# Mutations in a nanobody against a cupin domain-containing protein

The target was a cupin domain-containing protein: MTGYFGPIAKQTEKNKFFRQVLYTGKYAQLVVMCLQGGEEIGNEVHEKVDQFFRIEKGKAKFILNGKEEHLVKAEEAAIVPAGTYHNIINASKKEKLLLYTLYTPPNHPDGTVHKNKAEAEEAEKHEHAPKSGWAKIFG

The starting nanobody, numbered sequentially along its chain, was: DVQLVESGGGLVQPGGSLRLSCAASESISNFLFMAWYRQGPGEQRELVAVILNDGDAGYADSVKGRFTISRDNAKNMVYLLMSNLRPEDTAVYYCNRLNIDPWGQGTQVTVSS

A model of the two together, with the target as the first chain:
């Protein structure tokens, strides 16, 4: 099958994994995520990737460059541009946060599944933090 | 939630030095950032220094050359060495995972002219 054609809302709502890649193209990668109450993706930056998020269930607190906060609710979207330090936190301590995200271009190996946050952290242990964007943290 | 306990503040003369400490309730080795903030009376908290998990560090212009942030992942500690202190450095100092709840109580630094 060329591309992705699927019930993205239903696939997002049924996803129980912290991260699951659904489709990897040349310029776009579709990923579904589930964060338990109080969980976070963790501070990171993508030097060359713009990232789109759509919240299907729950509420996400986005913290950009360590200072700019946005609450993004179900049926709302966010775009984090390349070079922006960001963390996405489940704003509820009890309810799951269910979202899908599009990396442009792809960020994870095709077929990646992280069953929980611990697996994601293990996969990221040897990643190097890029130096770009330091001024944005202090600006 | 990661609990953070700041210590090492006190009263110091202008030009003096202090070393602040931050103890974390869990391993900090997986935290990409650790940071120090400060808040003066009636002011918002401002970022003072940040350190990456690889030891690379950045500073606010107002403290560059005078303050040094460090982290000891083995001891779960973050430090802020403050030198050549000025009255305008008077504030409550907080460590944090780069603006992530919860915050500690902070430690008061008072530079008396």
């Amino acid at each position: 099958m060329t591309g992705y054609f699927g019930p993205i809302a239903k696939q997002t709502e049924k996803n129980k994994f912290f991260r699951q890649v659904l489709y990897t193209g040349k310029y776009a990668q579709l990923v579904v995520m589930c964060l338990q109450g109080g969980e976070e993706i963790g501070n990171e930056v993508h030097e060359k990737v713009d990232q789109f998020f759509r919240i299907e269930k729950g509420k996400a607190k986005f913290i950009l460059n360590g200072k700019e906060e946005h609450l993004v609710k179900a049926e709302e979207a966010a775009i984090v541009p390349a070079g922006t330090y960001h963390n996405i936190i489940n704003a509820s301590k009890k309810e799951k946060l269910l979202l899908y995200t599009l990396y442009t271009p792809p960020n994870h190996p095709d077929g990646t599944v992280h069953k929980n946050k611990a697996e994601a952290e293990e996969a990221e242990k040897h990643e190097h933090a890029p130096k770009s964007g330091w001024a944005k943290i202090f600006g | 939630d990661v609990q953070l306990v700041e210590s090492g503040g006190g009263l110091v003369q202008p030009g003096g030095s202090l070393r602040l400490s931050c103890a974390a309730s869990e391993s900090i080795s997986n935290f990409l950032f650790m940071a120090w903030y400060r808040q003066g009376p009636g002011e918002q908290r401002e970022l003072v220094a940040v350190i990456l998990n690889d030891g690379d560090a950045g500073y606010a212009d107002s403290v560059k050359g005078r303050f040094t942030i460090s982290r000891d992942n083995a001891k779960n500690m973050v430090y802020l060495l403050m030198s050549n202190l000025r009255p305008e450095d008077t504030a409550v100092y907080y460590c944090n995972r780069l603006n992530i709840d919860p915050w500690g109580q902070g430690t008061q630094v008072t530079v008396s002219s």

All structures and effects described here were predicted by computation and judged at the interface, not measured.

## Asn30 to Ala

Changing the binder's Asn30 to Ala left computed binding about the same. In CDR1, the asparagine had only grazed target Glu121, whereas alanine rested against it. The closer contact brought no evident benefit, and the starting design remained the current lead.

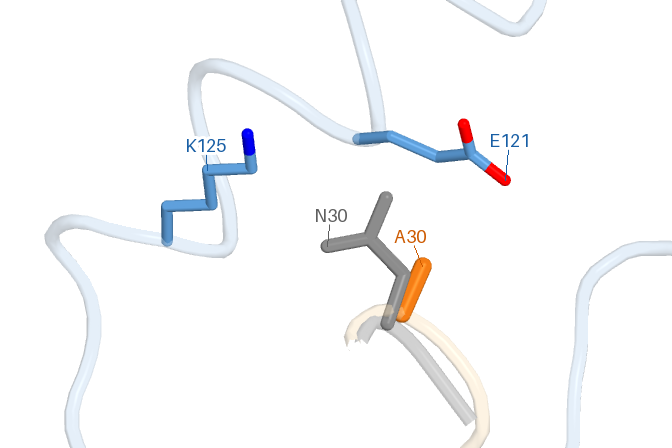
Asn30 to Ala, with the old side chain in gray, the new one in orange, and target Glu121 and Lys125 in blue. Dashes in these pictures mark polar contacts in a single prediction; the text goes by what most predictions agree on, which may be fewer bonds.

## Asn53 to Ser

Asn53 to Ser, in CDR2, made no appreciable difference to predicted affinity. Neither side chain kept up a contact with the target, so exchanging one small polar group for another probably had little to act on. Asn53 was retained.

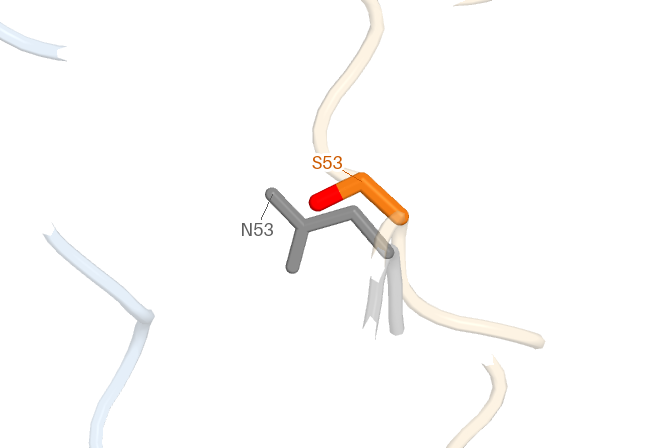
Asn53 to Ser, with no target residue near enough to be drawn.

## Val50 to Glu, Arg97 to Lys and Leu98 to Ser

With Val50 to Glu in CDR2 and Arg97 to Lys and Leu98 to Ser in CDR3, computed binding went down. Val50 had lain against target Trp134 and Phe138, Arg97 had formed a salt bridge with target Glu40, and Leu98 had met target Gly66 and Ile137. The variant could not be placed reliably and was dropped. Putting polar groups against a hydrophobic surface was a plausible cause, although the mutations acted together.

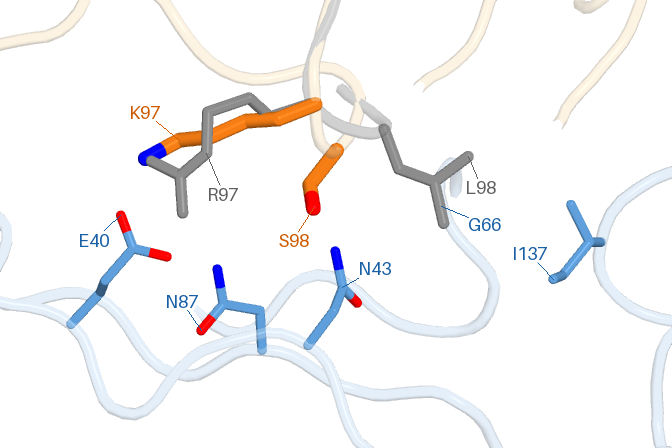
Leu98 to Ser and Arg97 to Lys, overlaid on the earlier pose with target Glu40, Asn43, Gly66, Asn87 and Ile137.

## Ala57 to Ser

Predicted affinity held steady when CDR2 Ala57 became Ser. Both residues made only glancing contact with target Trp134, and the added hydroxyl found no partner. The mutation was not kept.

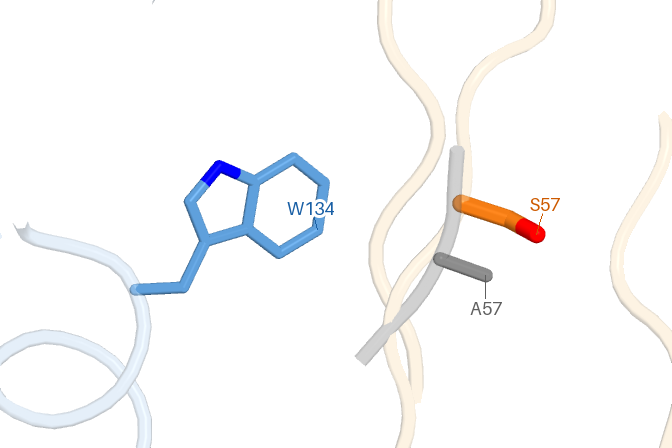
Ala57 to Ser beside target Trp134.

## Leu98 to His, Asn99 to Tyr and Ile100 to Asn

Together, the CDR3 mutations Leu98 to His, Asn99 to Tyr and Ile100 to Asn were predicted to destabilize the complex. In the current lead, Leu98 touched target Gly66 and Ile137, Asn99 hydrogen-bonded to the Gly66 backbone, and Ile100 leaned on target Ile89. No dependable binding geometry emerged for the variant, which was discarded. Losing aliphatic side chains may have mattered, as may the added bulk at position 99.

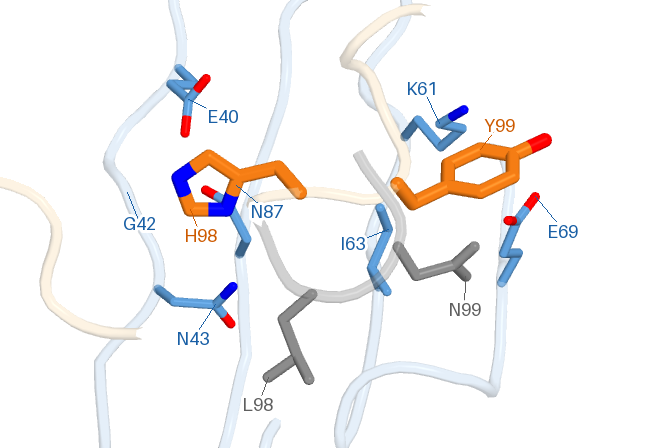
Asn99 to Tyr and Leu98 to His, overlaid on the earlier pose near target Glu40, Asn43, Lys61, Ile63 and Glu69.

## Asp56 to Asn, Arg97 to Ile and Leu98 to Lys

Predicted affinity fell for the variant combining Asp56 to Asn, Arg97 to Ile and Leu98 to Lys. Asp56, in CDR2, had rested on target Trp134. Isoleucine could not replace the charge that Arg97 offered target Glu40, and lysine put a charge where Leu98 had met target Ile137. These liabilities were only inferred, since the variant's placement was uncertain. The current lead stood.

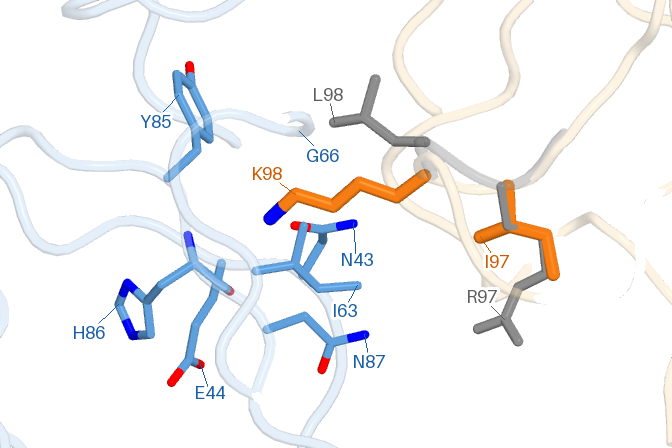
Leu98 to Lys and Arg97 to Ile, overlaid on the earlier pose near target Asn43, Ile63, Gly66, Tyr85 and Asn87.

## Phe33 to Ser

Phe33 to Ser, in CDR1, sent computed binding down. The phenyl ring had lain against target Asn43, Tyr85 and Ile137, and with serine the nanobody had no well-defined position on the target. Serine was probably too small and polar to cover that surface, and it was not adopted.

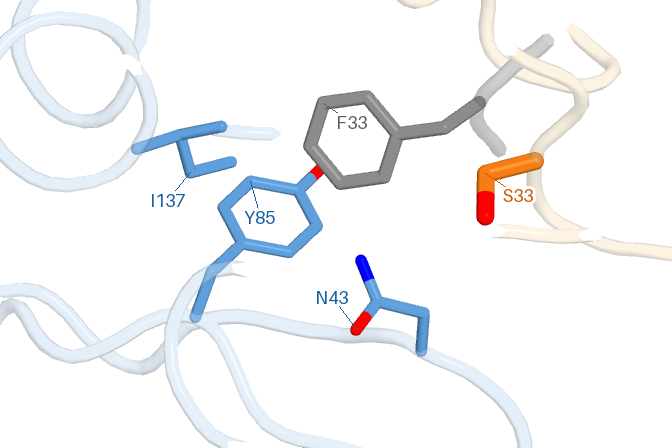
Phe33 to Ser with target Asn43, Tyr85 and Ile137.

## Arg97 to Lys

On its own, Arg97 to Lys left predicted affinity roughly unchanged. Lysine preserved the positive charge that had paired with target Glu40, but the modelled arrangement was too uncertain to show whether the salt bridge survived. The result suggested that the earlier loss involving this mutation owed more to the changes at positions 50 and 98. Arg97 stayed.

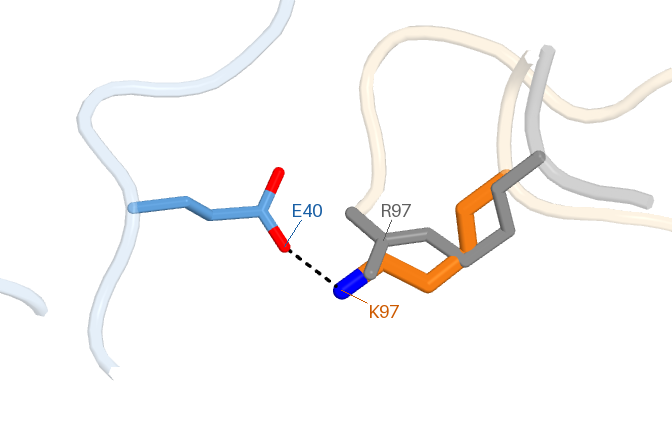
Arg97 to Lys with target Glu40.

## Phe33 to Ile

Computed binding went up when Phe33 was changed to Ile. The isoleucine kept the contact with target Asn43 but gave up Tyr85 and Ile137, while neighbouring binder Leu32 gained a contact with target Glu44. The contacts alone did not explain the gain, though a compact hydrophobic side chain may have let CDR1 settle differently. This variant became the current lead.

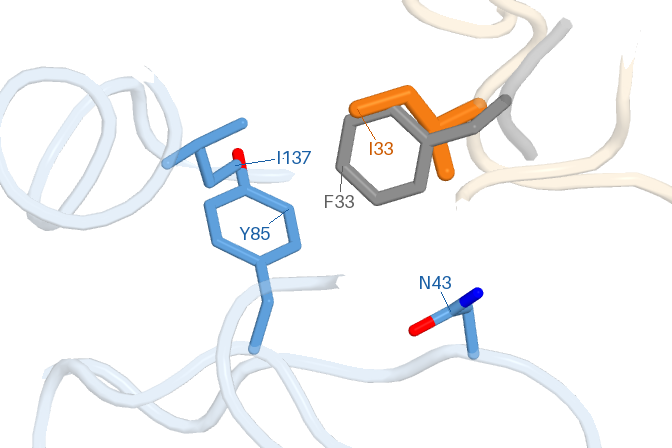
Phe33 to Ile with target Asn43, Tyr85 and Ile137.

## Ile100 to Gly

Ile100 to Gly was predicted to destabilize the complex. In the current lead, this CDR3 isoleucine lightly brushed target Glu40, Asn43, Ile63, Asn87 and Ile89. Glycine held no lasting contact, although binder Leu98 gained one with target Asn43. Even loose filling of this space seemed useful, or glycine may have made the loop too flexible. Ile100 was retained.

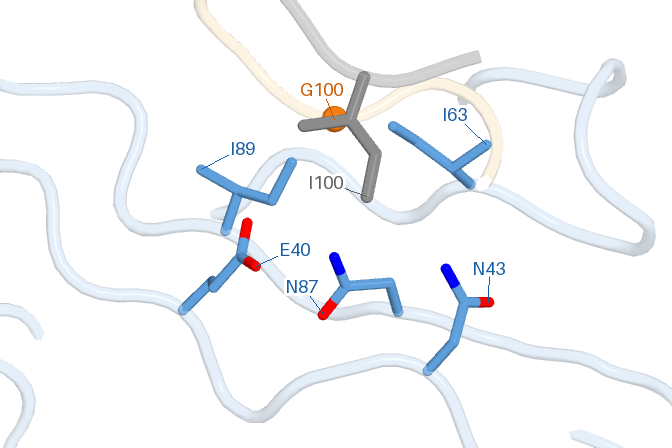
Ile100 to Gly among target Glu40, Asn43, Ile63, Asn87 and Ile89.

## Leu52 to His

With Leu52 to His in CDR2, predicted affinity rose. Histidine kept the leucine's contacts with target Ala129 and Trp134, reached Lys131, and hydrogen-bonded to the backbone of Pro130. Its ring probably suited this site by offering both a flat surface and polar nitrogens.

Nearby, binder Ile33 traded target Asn43 for Tyr85 and Trp134, binder Asp54 gained target Lys131, and binder Leu32 lost target Ala129. His52 was carried forward with Ile33.

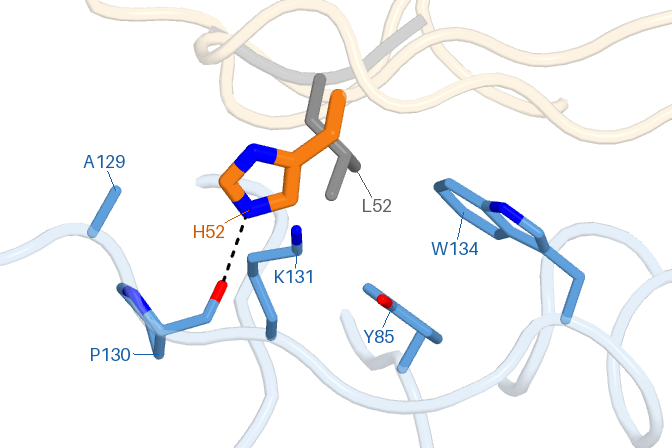
Leu52 to His with target Tyr85, Ala129, Pro130, Lys131 and Trp134.

## Leu32 to Lys

Leu32 to Lys, in CDR1, had little net effect on computed binding. Leucine had touched target Asn43, Glu44 and Pro130, whereas lysine formed salt bridges with Glu44, Glu124 and Glu127. Meanwhile, binder His52 and Asp54 shifted from target Lys131 to His128, and the His52 hydrogen bond to Pro130 gave way to one from Asp54 to the target's Ala129 backbone. That rearrangement, or the cost of stripping water from charged groups, may have offset the new ion pairs. The mutation was set aside.

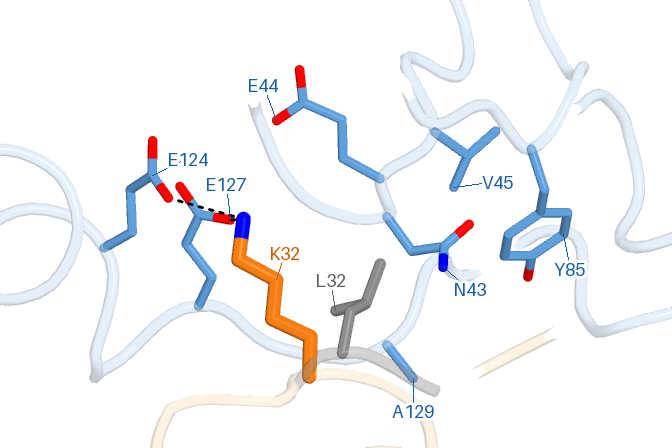
Leu32 to Lys near target Asn43, Glu44, Glu124, Glu127 and Ala129.

## Asp56 to Glu

Lengthening Asp56 to Glu made predicted affinity fall. The aspartate formed a salt bridge with target Lys131 in the current lead, while glutamate touched that lysine without the pairing. Hydrogen bonds from binder His52 to target Pro130 and from the binder's Ala57 backbone to target Trp134 also disappeared. A new bond between His52 and target Tyr85 apparently did not compensate. Reach seemed to matter as well as charge, and Asp56 was kept.

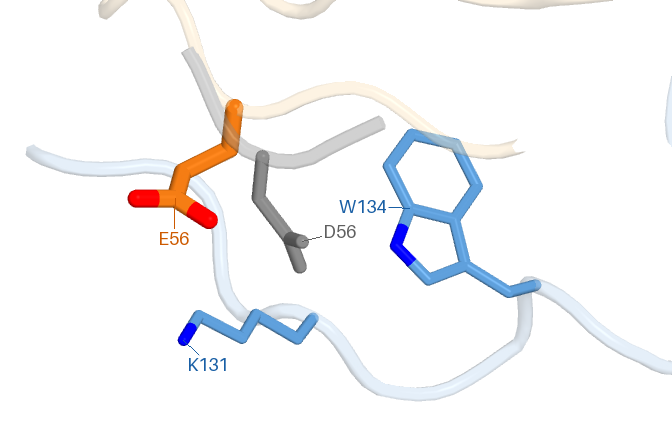
Asp56 to Glu with target Lys131 and Trp134.

## Asn30 to Asp

Asn30 to Asp was predicted neither to stabilize nor to destabilize the complex appreciably. A neutral amide resting on target Glu121 became a negative charge close to that glutamate. The tolerance of both alanine and aspartate suggested that this position contributed little, perhaps because water screened it. The current lead was unchanged.

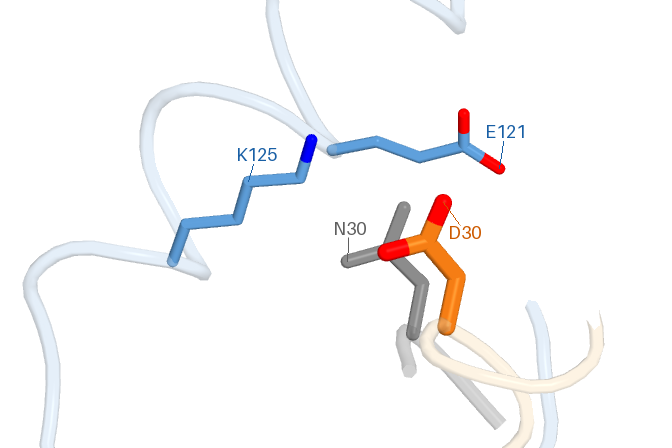
Asn30 to Asp with target Glu121 and Lys125.

## Gly58 to Ala

Computed binding went down with Gly58 to Ala in CDR2. Glycine had only skimmed target Trp134 and Phe138, and the added methyl group pressed against both. However, binder Ile33 lost its contact with Trp134, the binder's Ala57 backbone lost its hydrogen bond to the same residue, and binder Asp54 lost target Lys131. The methyl may have acted as a wedge against the target helix. Gly58 stayed.

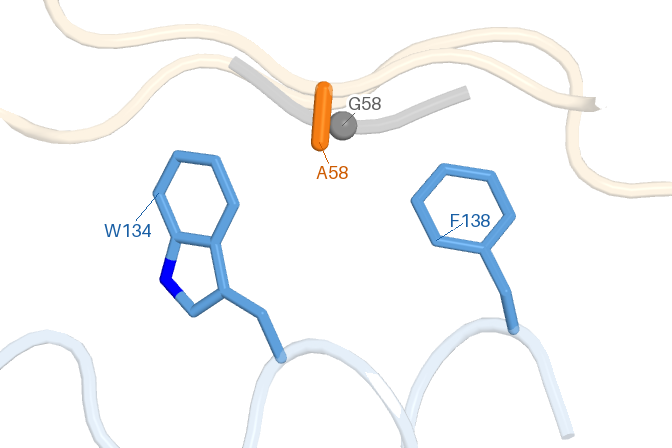
Gly58 to Ala with target Trp134 and Phe138.

## Tyr59 to Ala, Asn99 to Gly and Ile100 to Val

The combination of Tyr59 to Ala, Asn99 to Gly and Ile100 to Val was predicted to stabilize the complex. Position 59, in CDR2, remained at the fringe of target Phe138. In CDR3, Asn99 had contacted target Gly66 and hydrogen-bonded to Glu69, while glycine merely brushed these residues and Ile63. Valine preserved the contact with target Ile89.

All three side chains became smaller, but the contacts did not account for the gain, and no single mutation could be credited. All entered the current lead.

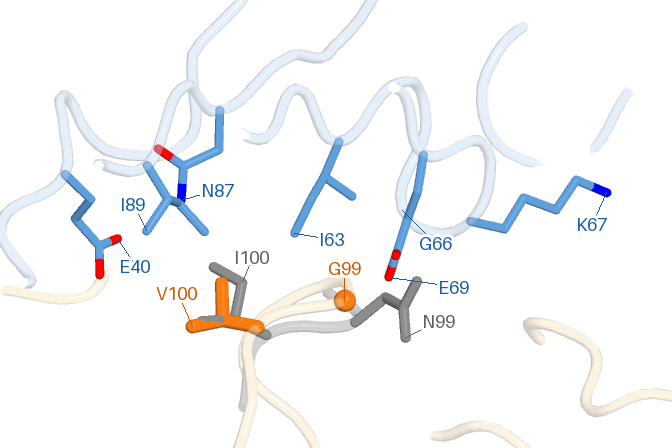
Ile100 to Val and Asn99 to Gly near target Ile63, Gly66, Glu69 and Ile89.

## Ile33 to Tyr

Predicted affinity rose when Ile33 was changed to Tyr. Tyrosine retained target Tyr85 and Trp134 and also reached Asn43. Binder His52 gained target His128, binder Asp56 gained target Ala129, and binder Asp54 exchanged a salt bridge with target Lys131 for a hydrogen bond to the Ala129 backbone.

The longer side chain may have bridged this partly aromatic, partly polar surface better. Aromaticity alone was an unlikely explanation, since isoleucine had outperformed phenylalanine; the hydroxyl or the intervening mutations could have made the difference. Tyr33 was kept.

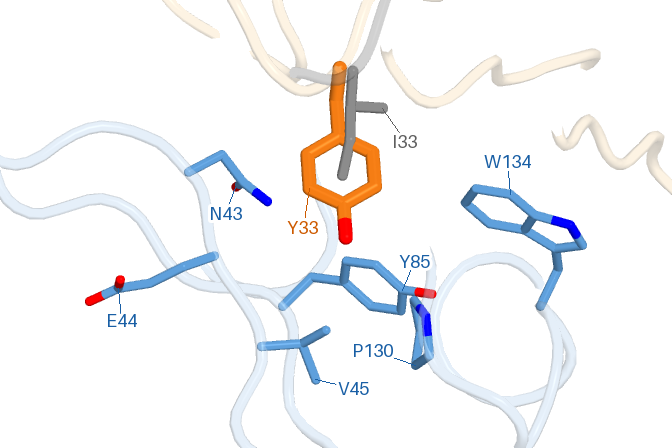
Ile33 to Tyr with target Asn43, Glu44, Val45, Tyr85, Pro130 and Trp134.

## The resulting design and the target's preferences

The best design carried Phe33 to Tyr, Leu52 to His, Tyr59 to Ala, Asn99 to Gly and Ile100 to Val. Its computed binding was far above that of the start, and its interface was predicted with confidence.

Its sequence was: DVQLVESGGGLVQPGGSLRLSCAASESISNFLYMAWYRQGPGEQRELVAVIHNDGDAGAADSVKGRFTISRDNAKNMVYLLMSNLRPEDTAVYYCNRLGVDPWGQGTQVTVSS

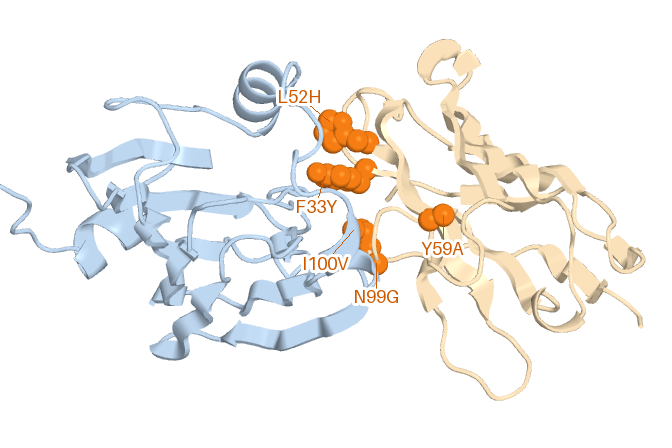
The final complex, with the target in pale blue, the binder in pale orange, and side chains that differ from the start as orange spheres.

The predictions favored hydrophobic cover for the target's helical Trp134, Ile137 and Phe138, supplied by binder Leu47, Val50, Ala60 and Leu98. Glycine at position 58 appeared to leave room for the binder's Ala57 backbone to bond with Trp134. Beside this patch, the preferred residues combined rings with polar groups: Tyr33 spanned target Asn43, Tyr85 and Trp134, and His52 met target His128, Ala129 and Trp134. An aliphatic residue at position 100 covered target Ile89.

Polar contacts completed the modelled interface, although most were not tested individually. Binder Asp1, Arg97 and Asp101 paired with target Lys93, Glu40 and Lys61, respectively, while binder Tyr37 and Asp54 bonded to the target backbone at Gly66 and Ala129.

The predictions disfavored serine at binder position 33, glycine at 100, and even one extra carbon at 56 or 58. They also disfavored every combination that put a polar or charged residue at 50 or 98. Extra salt bridges from position 32 brought no net gain. Overall, they favored a close fit around the target's Trp134, with the nearby backbone left free to hydrogen-bond.